Target, a FabZ family 3-hydroxyacyl-ACP dehydratase from Actinomycetes: MTGFPSSPVEVVERSGVTAVARVRVAADDPVFAGHFPGLPVLPGVAVVEFAHRAAVATAPGPRRLAAIESSRFLRPTFPGTTLTVHLTWDDARCAAVVSDADGVVARIKLRYEEP

Starting binder, a 90-residue minibinder: GYILDIDGDEIDVDIYEEDDEVYVDVDGEPYPLKPFSLAGRGVYFVRIRLPNPDDGEPVLVELWVIPPDPNDPQPIVASYDDANVTVRKR

Folding the sequences together gives this model.
Amino acid sequence: MTGFPSSPVEVVERSGVTAVARVRVAADDPVFAGHFPGLPVLPGVAVVEFAHRAAVATAPGPRRLAAIESSRFLRPTFPGTTLTVHLTWDDARCAAVVSDADGVVARIKLRYEEP
Amino acid sequence: GYILDIDGDEIDVDIYEEDDEVYVDVDGEPYPLKPFSLAGRGVYFVRIRLPNPDDGEPVLVELWVIPPDPNDPQPIVASYDDANVTVRKR
């Protein structure tokens, strides 16, 4: 599927209910092979996918995404950018603040359920 | 159908399927949606430039259609203006 990002998400830090993950968005990531003519910007759904992968990697046990409760995108992400995902877990909910070197890119709230 | 609200400006949105393709009609203009895999589930999305009458700058809107209800999209503001963008059922 051309709309599936392959850039790996790496957990950098975990402490209590918080965690930090990082992803370098590869310029050749298949996510950019889709139909985005004249707009070489990482799609919002891909930012959410990265946040979801980071959330699952830092969850205390298995989790299945039940809902995207909110998402807000503040700045574009271009190929080659390194994103940092700051995660805060509250029971079934995970808040993700996604940033690059220049500041916050996105704020995402995810709700999970046990599989 | 749906209403897309950009800072109080309401736009009619309808989502439909034709020949195994998913489309969104935004104020009479059809746009094909692209497939994406989100959390292991197939979703569809599109990025659309729409006018913002308050300042004349186009707003980039990303609309999602997430099964099992392809007629209940979740909006994303993919624009880097401060416009408030929401979607609701009509």

The site centred on a target helix running from Gly44 to His52. Around it lay the target's N-terminus, loops carrying His35, Phe36, Val41 and Pro43, and a strand-to-loop stretch from Ser71 to Pro76. The starting binder met this surface mainly with three strands, bearing residues 34 to 38, Phe45 and Arg47, and Glu62 and Trp64, while its loop residue Tyr80 rested on target Pro76. All structures and outcomes here were computed, not measured. Mutations always refer to the binder, and each variant was compared with the parent sequence, meaning the best design up to that point.

The predicted effect of Arg47→Leu on binding was favorable. The arginine had lain against target Phe36 and Val41 and hydrogen-bonded to the Val41 backbone. Leucine gave up that bond, kept both packing partners and added target His35. A compact hydrocarbon probably suited this largely nonpolar patch better than a charge that was costly to bury. This variant became the parent sequence.

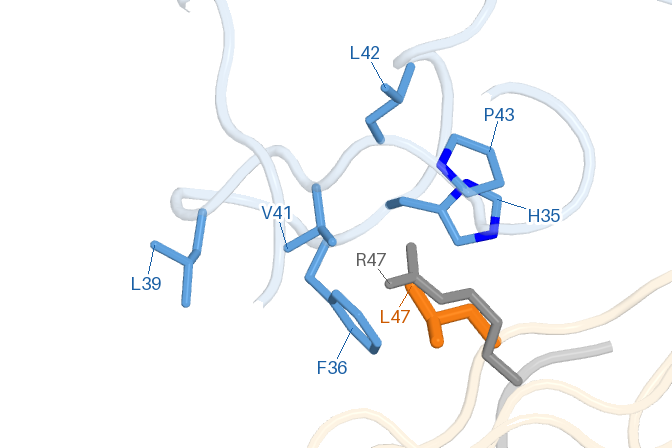
Arg47→Leu beside target His35, Phe36 and Val41, with the old side chain gray, the new one orange and target residues blue. The close-ups each come from a single predicted structure, whose polar contacts are dashed; the discussion ignores those that don't recur across predictions.

There was reason to expect that Lys34→Gln, Pro35→Lys and Leu38→Ala together made binding much weaker. All three sat on one strand, where Lys34 had engaged target Ala33 and His35, Pro35 had grazed target Thr2, and Leu38 had covered target Val48 and Glu49. The variant could not be placed reliably on the target. Losing leucine's bulk against the helix was a plausible cause, but the three changes could not be separated.

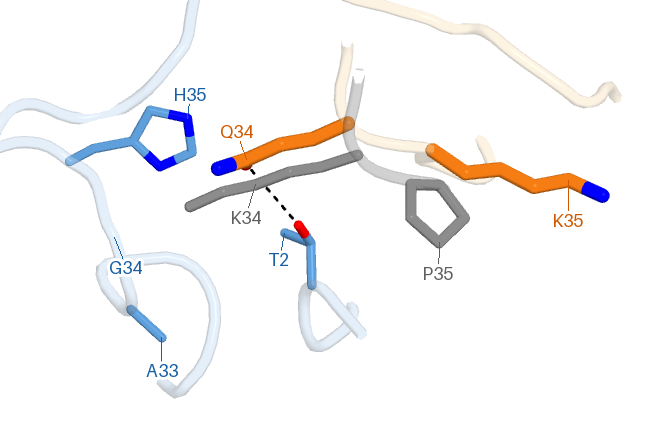
Lys34→Gln and Pro35→Lys near target Thr2, Ala33 and His35.

The modelled outcome of Leu38→Ile, Leu47→Ala and Tyr80→Gln was a less stable complex. Isoleucine traded target Glu49 for Val45 and Ile68, and alanine held only target Phe36 of leucine's three partners. Tyr80 had packed against target Phe73 and Pro76 and bonded to the Gly44 backbone, whereas glutamine merely skimmed that area. Binder Lys34 also lost its contacts. Reduced nonpolar coverage at 47 and 80 may have contributed.

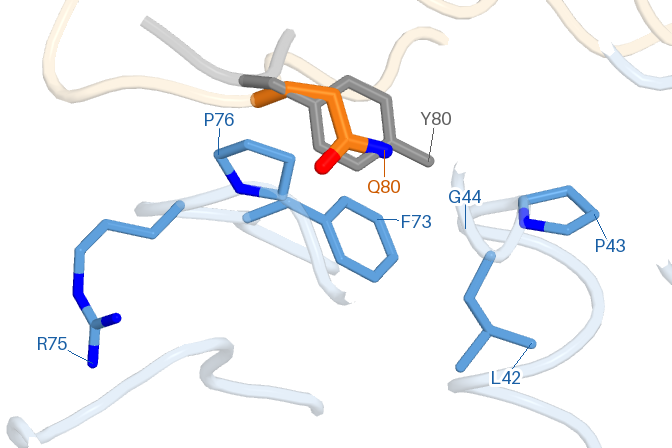
Tyr80→Gln among target Gly44, Phe73 and Pro76.

Lys34→Met gave essentially no change in predicted binding. Methionine dropped the hydrogen bond to the target Ala33 backbone but lay against target His35 and Phe36. Extra packing apparently offset the lost bond, suggesting that a positive charge was not essential here. The parent sequence kept its lysine.

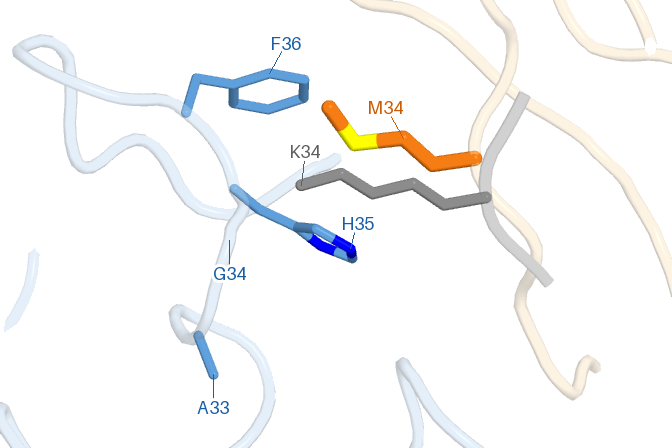
Lys34→Met next to target Ala33, His35 and Phe36.

Arg41→Tyr, Tyr80→Phe and Ala83→Thr gave a variant predicted to be tighter than the parent sequence. Arg41 had made no lasting contact, while tyrosine on that strand hydrogen-bonded to the backbone of target Leu65. Phe80 lost the bond to target Gly44 but packed against Gly44 and Arg75 as well as Phe73 and Pro76. Loop position 83 had no persistent contact either way. The new bond and the broader ring packing were both plausible contributors, and all three mutations were carried forward.

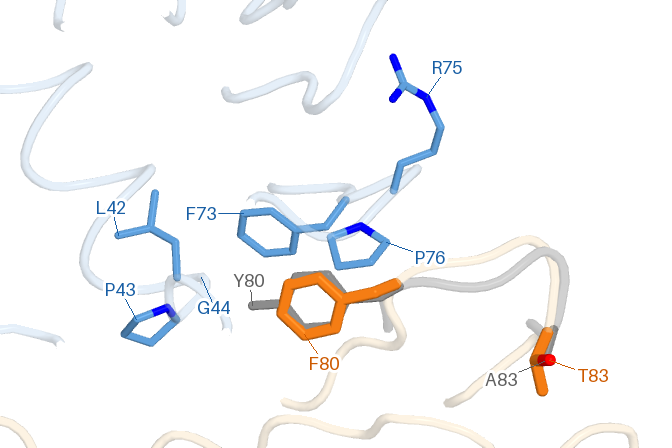
Tyr80→Phe and Ala83→Thr, with target Gly44, Phe73, Arg75 and Pro76.

For Trp64→Phe, Phe80→Tyr and Thr86→Glu, the predicted binding outlook was strongly negative. Trp64 had spanned target Gly44, Val45, Val48 and Phe73, and the smaller ring no longer reached Val48. Tyr80 regained its bond to target Gly44 and added a backbone bond to Phe73, but packed less widely. Position 86 made no stable contact before or after. The added hydrogen bonds may have been poor compensation for thinner aromatic packing.

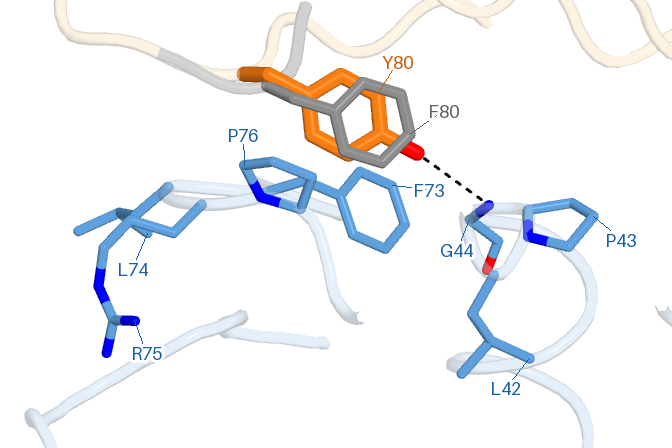
Phe80→Tyr beside target Gly44, Phe73 and Pro76.

The computed effect of Leu47→Arg, Leu60→Arg and Glu62→Thr was severely detrimental. No dependable binding arrangement emerged. Both leucines had contacted target Val41, and Glu62 had hydrogen-bonded to the backbone of target Gly44 and Val45. The variant put two positive charges by a nonpolar patch while shortening a polar anchor, either of which could have been damaging.

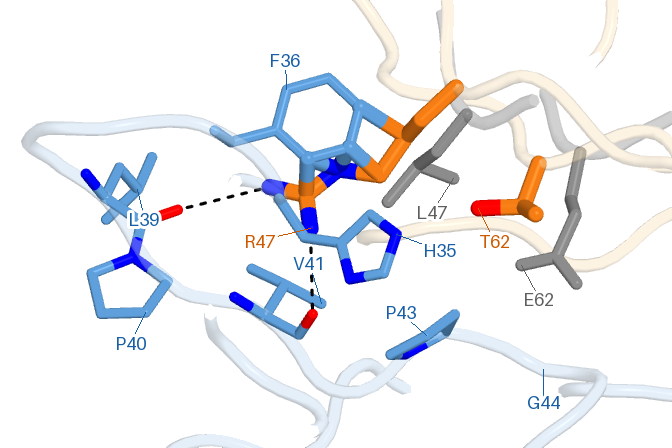
Leu47→Arg and Glu62→Thr near target Phe36, Val41, Pro43 and Gly44.

There was reason to expect stronger binding from Phe45→Tyr, Ala78→Tyr and Ser79→Ala. Tyr45 kept the ring's packing against target Pro43 and Val45, and added a hydrogen bond to target His35. On another strand, Tyr78 covered target Ser71 and Phe73, where alanine had reached only Phe73. Position 79 just brushed target Phe73 in both forms, and binder Phe36 picked up target Phe4 and Val31. Both tyrosines seemed to extend existing contacts, though neither was tested alone. This became the new parent sequence.

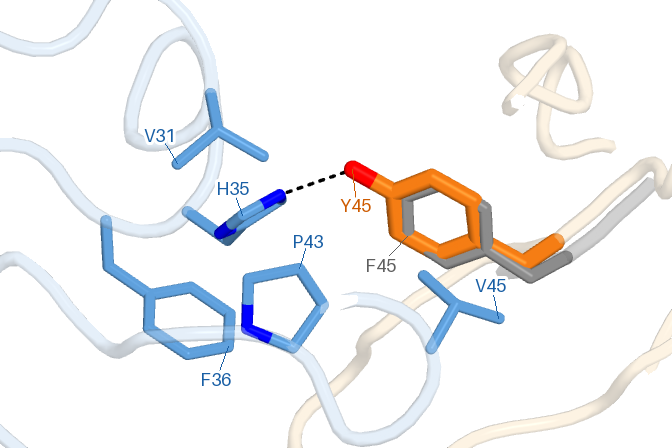
Phe45→Tyr with target His35, Pro43 and Val45.

Pro67→Phe, Pro68→Phe and Ile76→Leu were modelled as destabilizing the complex. None of the original residues had held a steady contact. Phe68 now lay along target Leu65 to Ile68, Leu76 grazed target Ile68, and Phe67 found no partner. Elsewhere, binder Lys34 lost its bond to target His35, and binder Phe36 lost target Phe4 and Val31. Removing two prolines may have loosened the loop, so that new surface at one edge came at the expense of another.

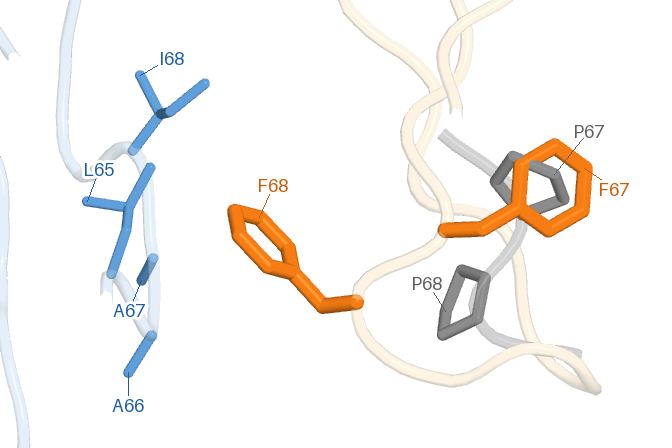
Pro67→Phe and Pro68→Phe near target Leu65 to Ile68, with the old binder laid onto the new pose.

Leu38→Phe, Glu62→Ile and Tyr78→Phe made for a far worse binder in the prediction. Its position on the target was too uncertain to assign contacts. Isoleucine could not reproduce the glutamate's hydrogen bonds to the target backbone, and a ring at 38 may have crowded target Val48 and Glu49. The part played by Tyr78, previously against target Ser71 and Phe73, was unclear.

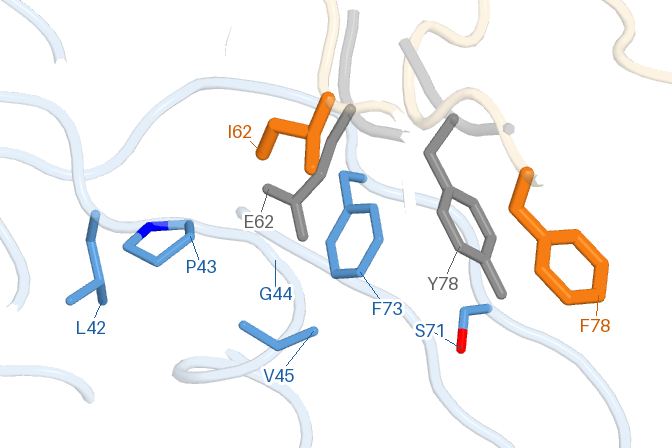
Glu62→Ile and Tyr78→Phe near target Gly44, Val45, Ser71 and Phe73, with the variant laid onto the earlier design's pose.

Val43→Ala, Tyr78→Phe and Ala79→Ser gave a variant expected to be looser than the parent sequence. Ala43 lost valine's light touch on target Val45. Phe78 kept target Phe73 but exchanged Ser71 for Gly44, and position 79 remained marginal. Binder Lys34 again lost its bond to target His35, although Tyr41 and Phe80 gained contacts. These mixed changes offered no clear explanation.

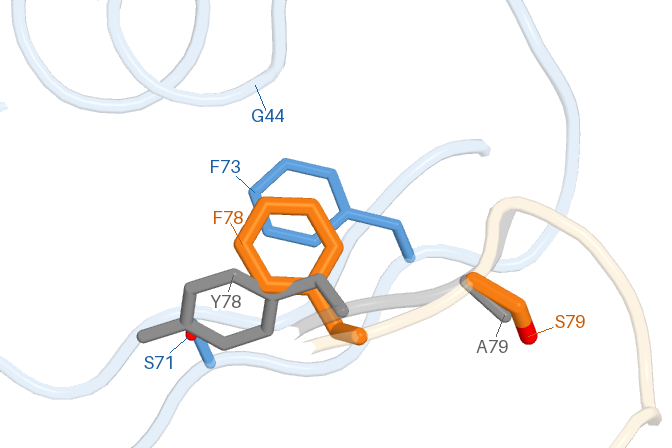
Tyr78→Phe and Ala79→Ser beside target Gly44, Ser71 and Phe73.

With Leu38→Tyr, Leu47→Ile and Arg49→Phe, the computed outlook for binding was very poor. The modelling did not settle on a credible complex. Leu38 had fitted against the target helix, while Leu47 and Arg49 had shared target Phe36. Larger rings and a differently branched side chain may have clashed there. Both variants with an aromatic at 38 had fared badly, though each carried other mutations.

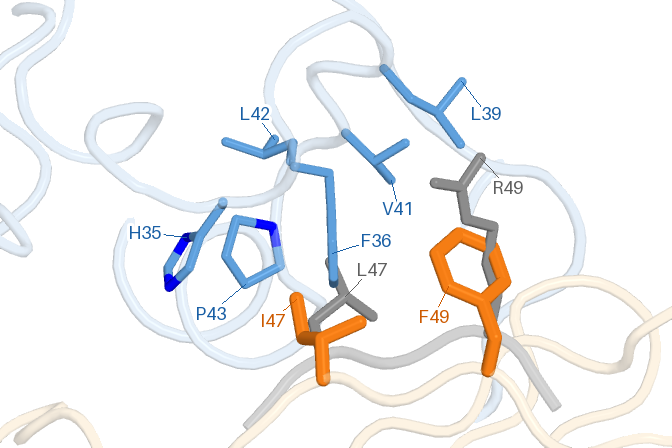
Leu47→Ile and Arg49→Phe near target His35, Phe36 and Val41.

The effect of Tyr45→Met, Arg49→Thr and Phe80→Met on predicted binding was heavily unfavorable. Met45 kept target Pro43 but lost Val45 and the His35 bond. Thr49 fell short of target Phe36, and Met80 made only glancing contacts where phenylalanine had packed firmly. Methionine was hydrophobic too, so the result hinted that ring shape mattered as well.

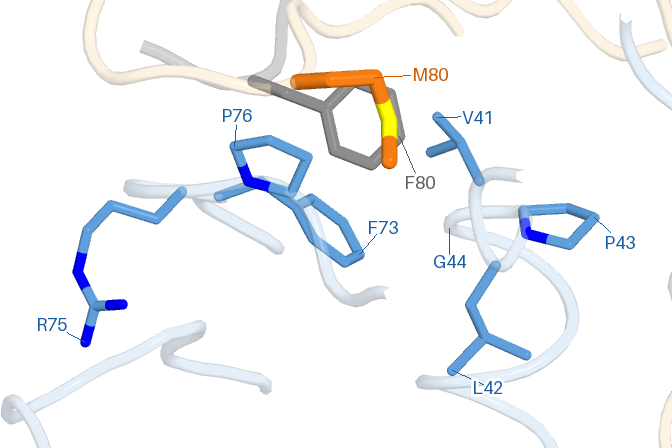
Phe80→Met among target Val41, Phe73, Arg75 and Pro76.

There was reason to expect much weaker binding from Glu62→Gly alone. Glycine lost the packing against target Pro43 and Gly44 and the hydrogen bonds to the Gly44 and Val45 backbone. Those last two residues began the target helix, where exposed amide groups typically welcome a carboxylate, so Glu62 probably served as a cap. Glycine may also have weakened the binder strand. The result fitted the poor showing of the variants with threonine or isoleucine here.

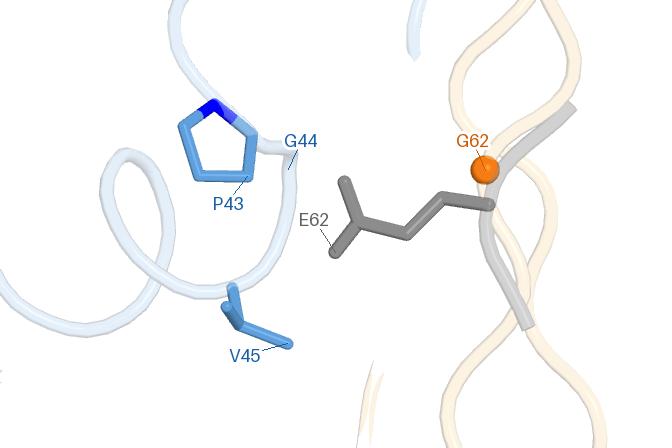
Glu62→Gly facing target Pro43, Gly44 and Val45.

The predicted outcome of Ser37→Gly, Tyr78→Asp and Asp81→Ser was a destabilized complex. Gly37 exchanged packing against target Met1 for a backbone bond to Gly3. Asp78 lost target Ser71 but formed a salt bridge with Arg72 and bonded to the Phe73 backbone. Ser81, replacing a marginal contact, bonded through its backbone to target Arg72 and Leu74. These polar links had to compete with water, and may have been worth less than the tyrosine ring.

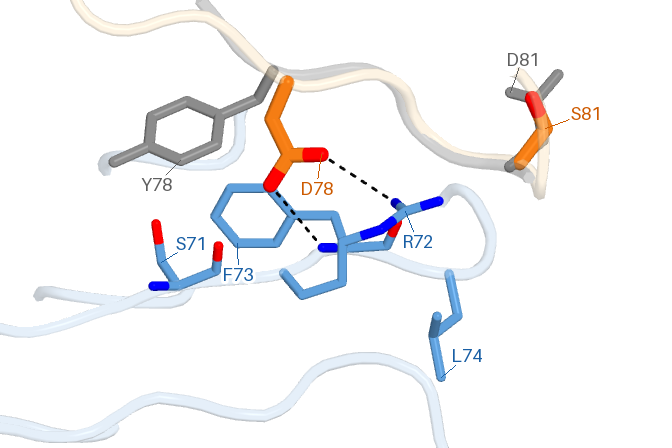
Tyr78→Asp and Asp81→Ser along target Ser71, Arg72, Phe73 and Leu74.

Pro35→Gln, Phe36→Asn and Ser37→Thr yielded a much poorer binder as modelled. Binder Phe36 had nestled among target Gly3, Phe4, Val31, Val45, Ala46 and Glu49. Asparagine kept only Phe4 and added a bond to the target Thr2 backbone. Its mutated neighbours only brushed the target, and binder Lys34 and Tyr45 both lost their bonds to target His35. Vacating that mostly nonpolar pocket was the likeliest cause, though it was not isolated.

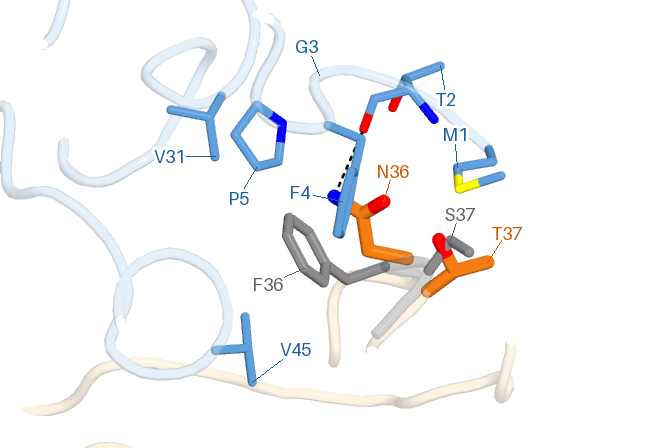
Phe36→Asn and Ser37→Thr near target Thr2, Phe4, Val31 and Val45.

The Lys34→Glu variant was predicted to bind more loosely than the parent sequence. Glutamate still bonded to target His35 but lost lysine's bonds to the Val31 and Ala33 backbone, and binder Phe36 slipped off target Phe4 and Val31. A carboxylate could not donate hydrogen bonds to backbone carbonyls and may have been repelled by them. That would explain why uncharged methionine had been tolerated, albeit in an earlier parent sequence.

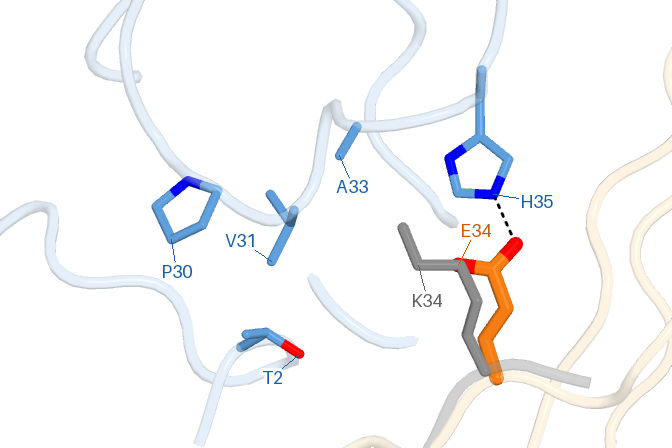
Lys34→Glu beside target Val31, Ala33 and His35.

For Leu47→Arg on its own, the predicted binding outlook was sharply negative. Arginine recovered its bond to the target Val41 backbone and reached Pro43, but lost His35. Binder Phe36, Leu60 and Glu62 each shed a contact too. Leucine had now outperformed arginine in two backgrounds, supporting the inference that this patch preferred a compact nonpolar side chain.

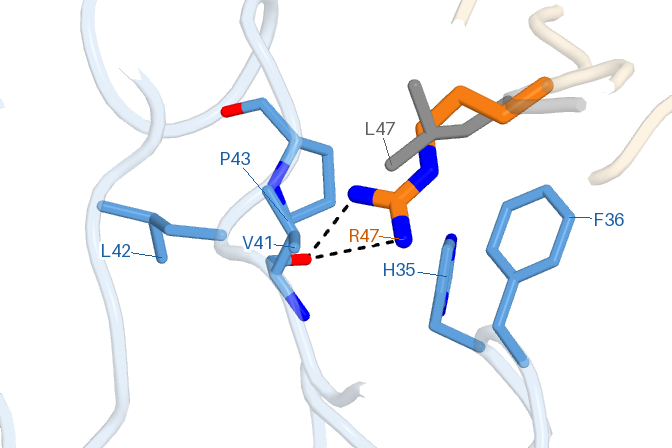
Leu47→Arg with target His35, Phe36, Val41 and Pro43.

The best design overall carried Arg41→Tyr, Phe45→Tyr, Arg47→Leu, Ala78→Tyr, Ser79→Ala, Tyr80→Phe and Ala83→Thr. It was predicted to bind far better than the start, with a confidently modelled interface.

Its sequence: GYILDIDGDEIDVDIYEEDDEVYVDVDGEPYPLKPFSLAGYGVYYVLIRLPNPDDGEPVLVELWVIPPDPNDPQPIVYAFDDTNVTVRKR

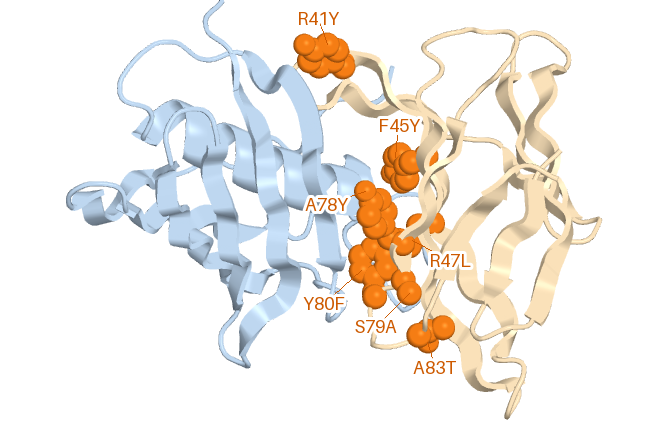
The whole final complex, with the target pale blue, the binder pale orange and side chains that differ from the start as orange spheres.

For this target, the predictions favored broad nonpolar packing around a polar anchor. The clearest evidence, from single mutations, supported binder Glu62 at the start of the target helix and binder Leu47 against target His35, Phe36 and Val41. Binder position 34 accepted lysine or methionine but fared worse with glutamate.

Combined mutations suggested keeping binder Phe36 in the pocket by target Phe4 and Val31, binder Leu38 and Trp64 over target Val48, and binder Tyr78 and Phe80 around target Phe73. Tyrosines at binder positions 41 and 45 supplied hydrogen bonds to the target Leu65 backbone and His35. The predictions argued against arginine at 47 or removing the carboxylate at 62, and more tentatively against aromatics at 38, replacing the prolines at 67 and 68, or trading well-seated rings for extra polar contacts.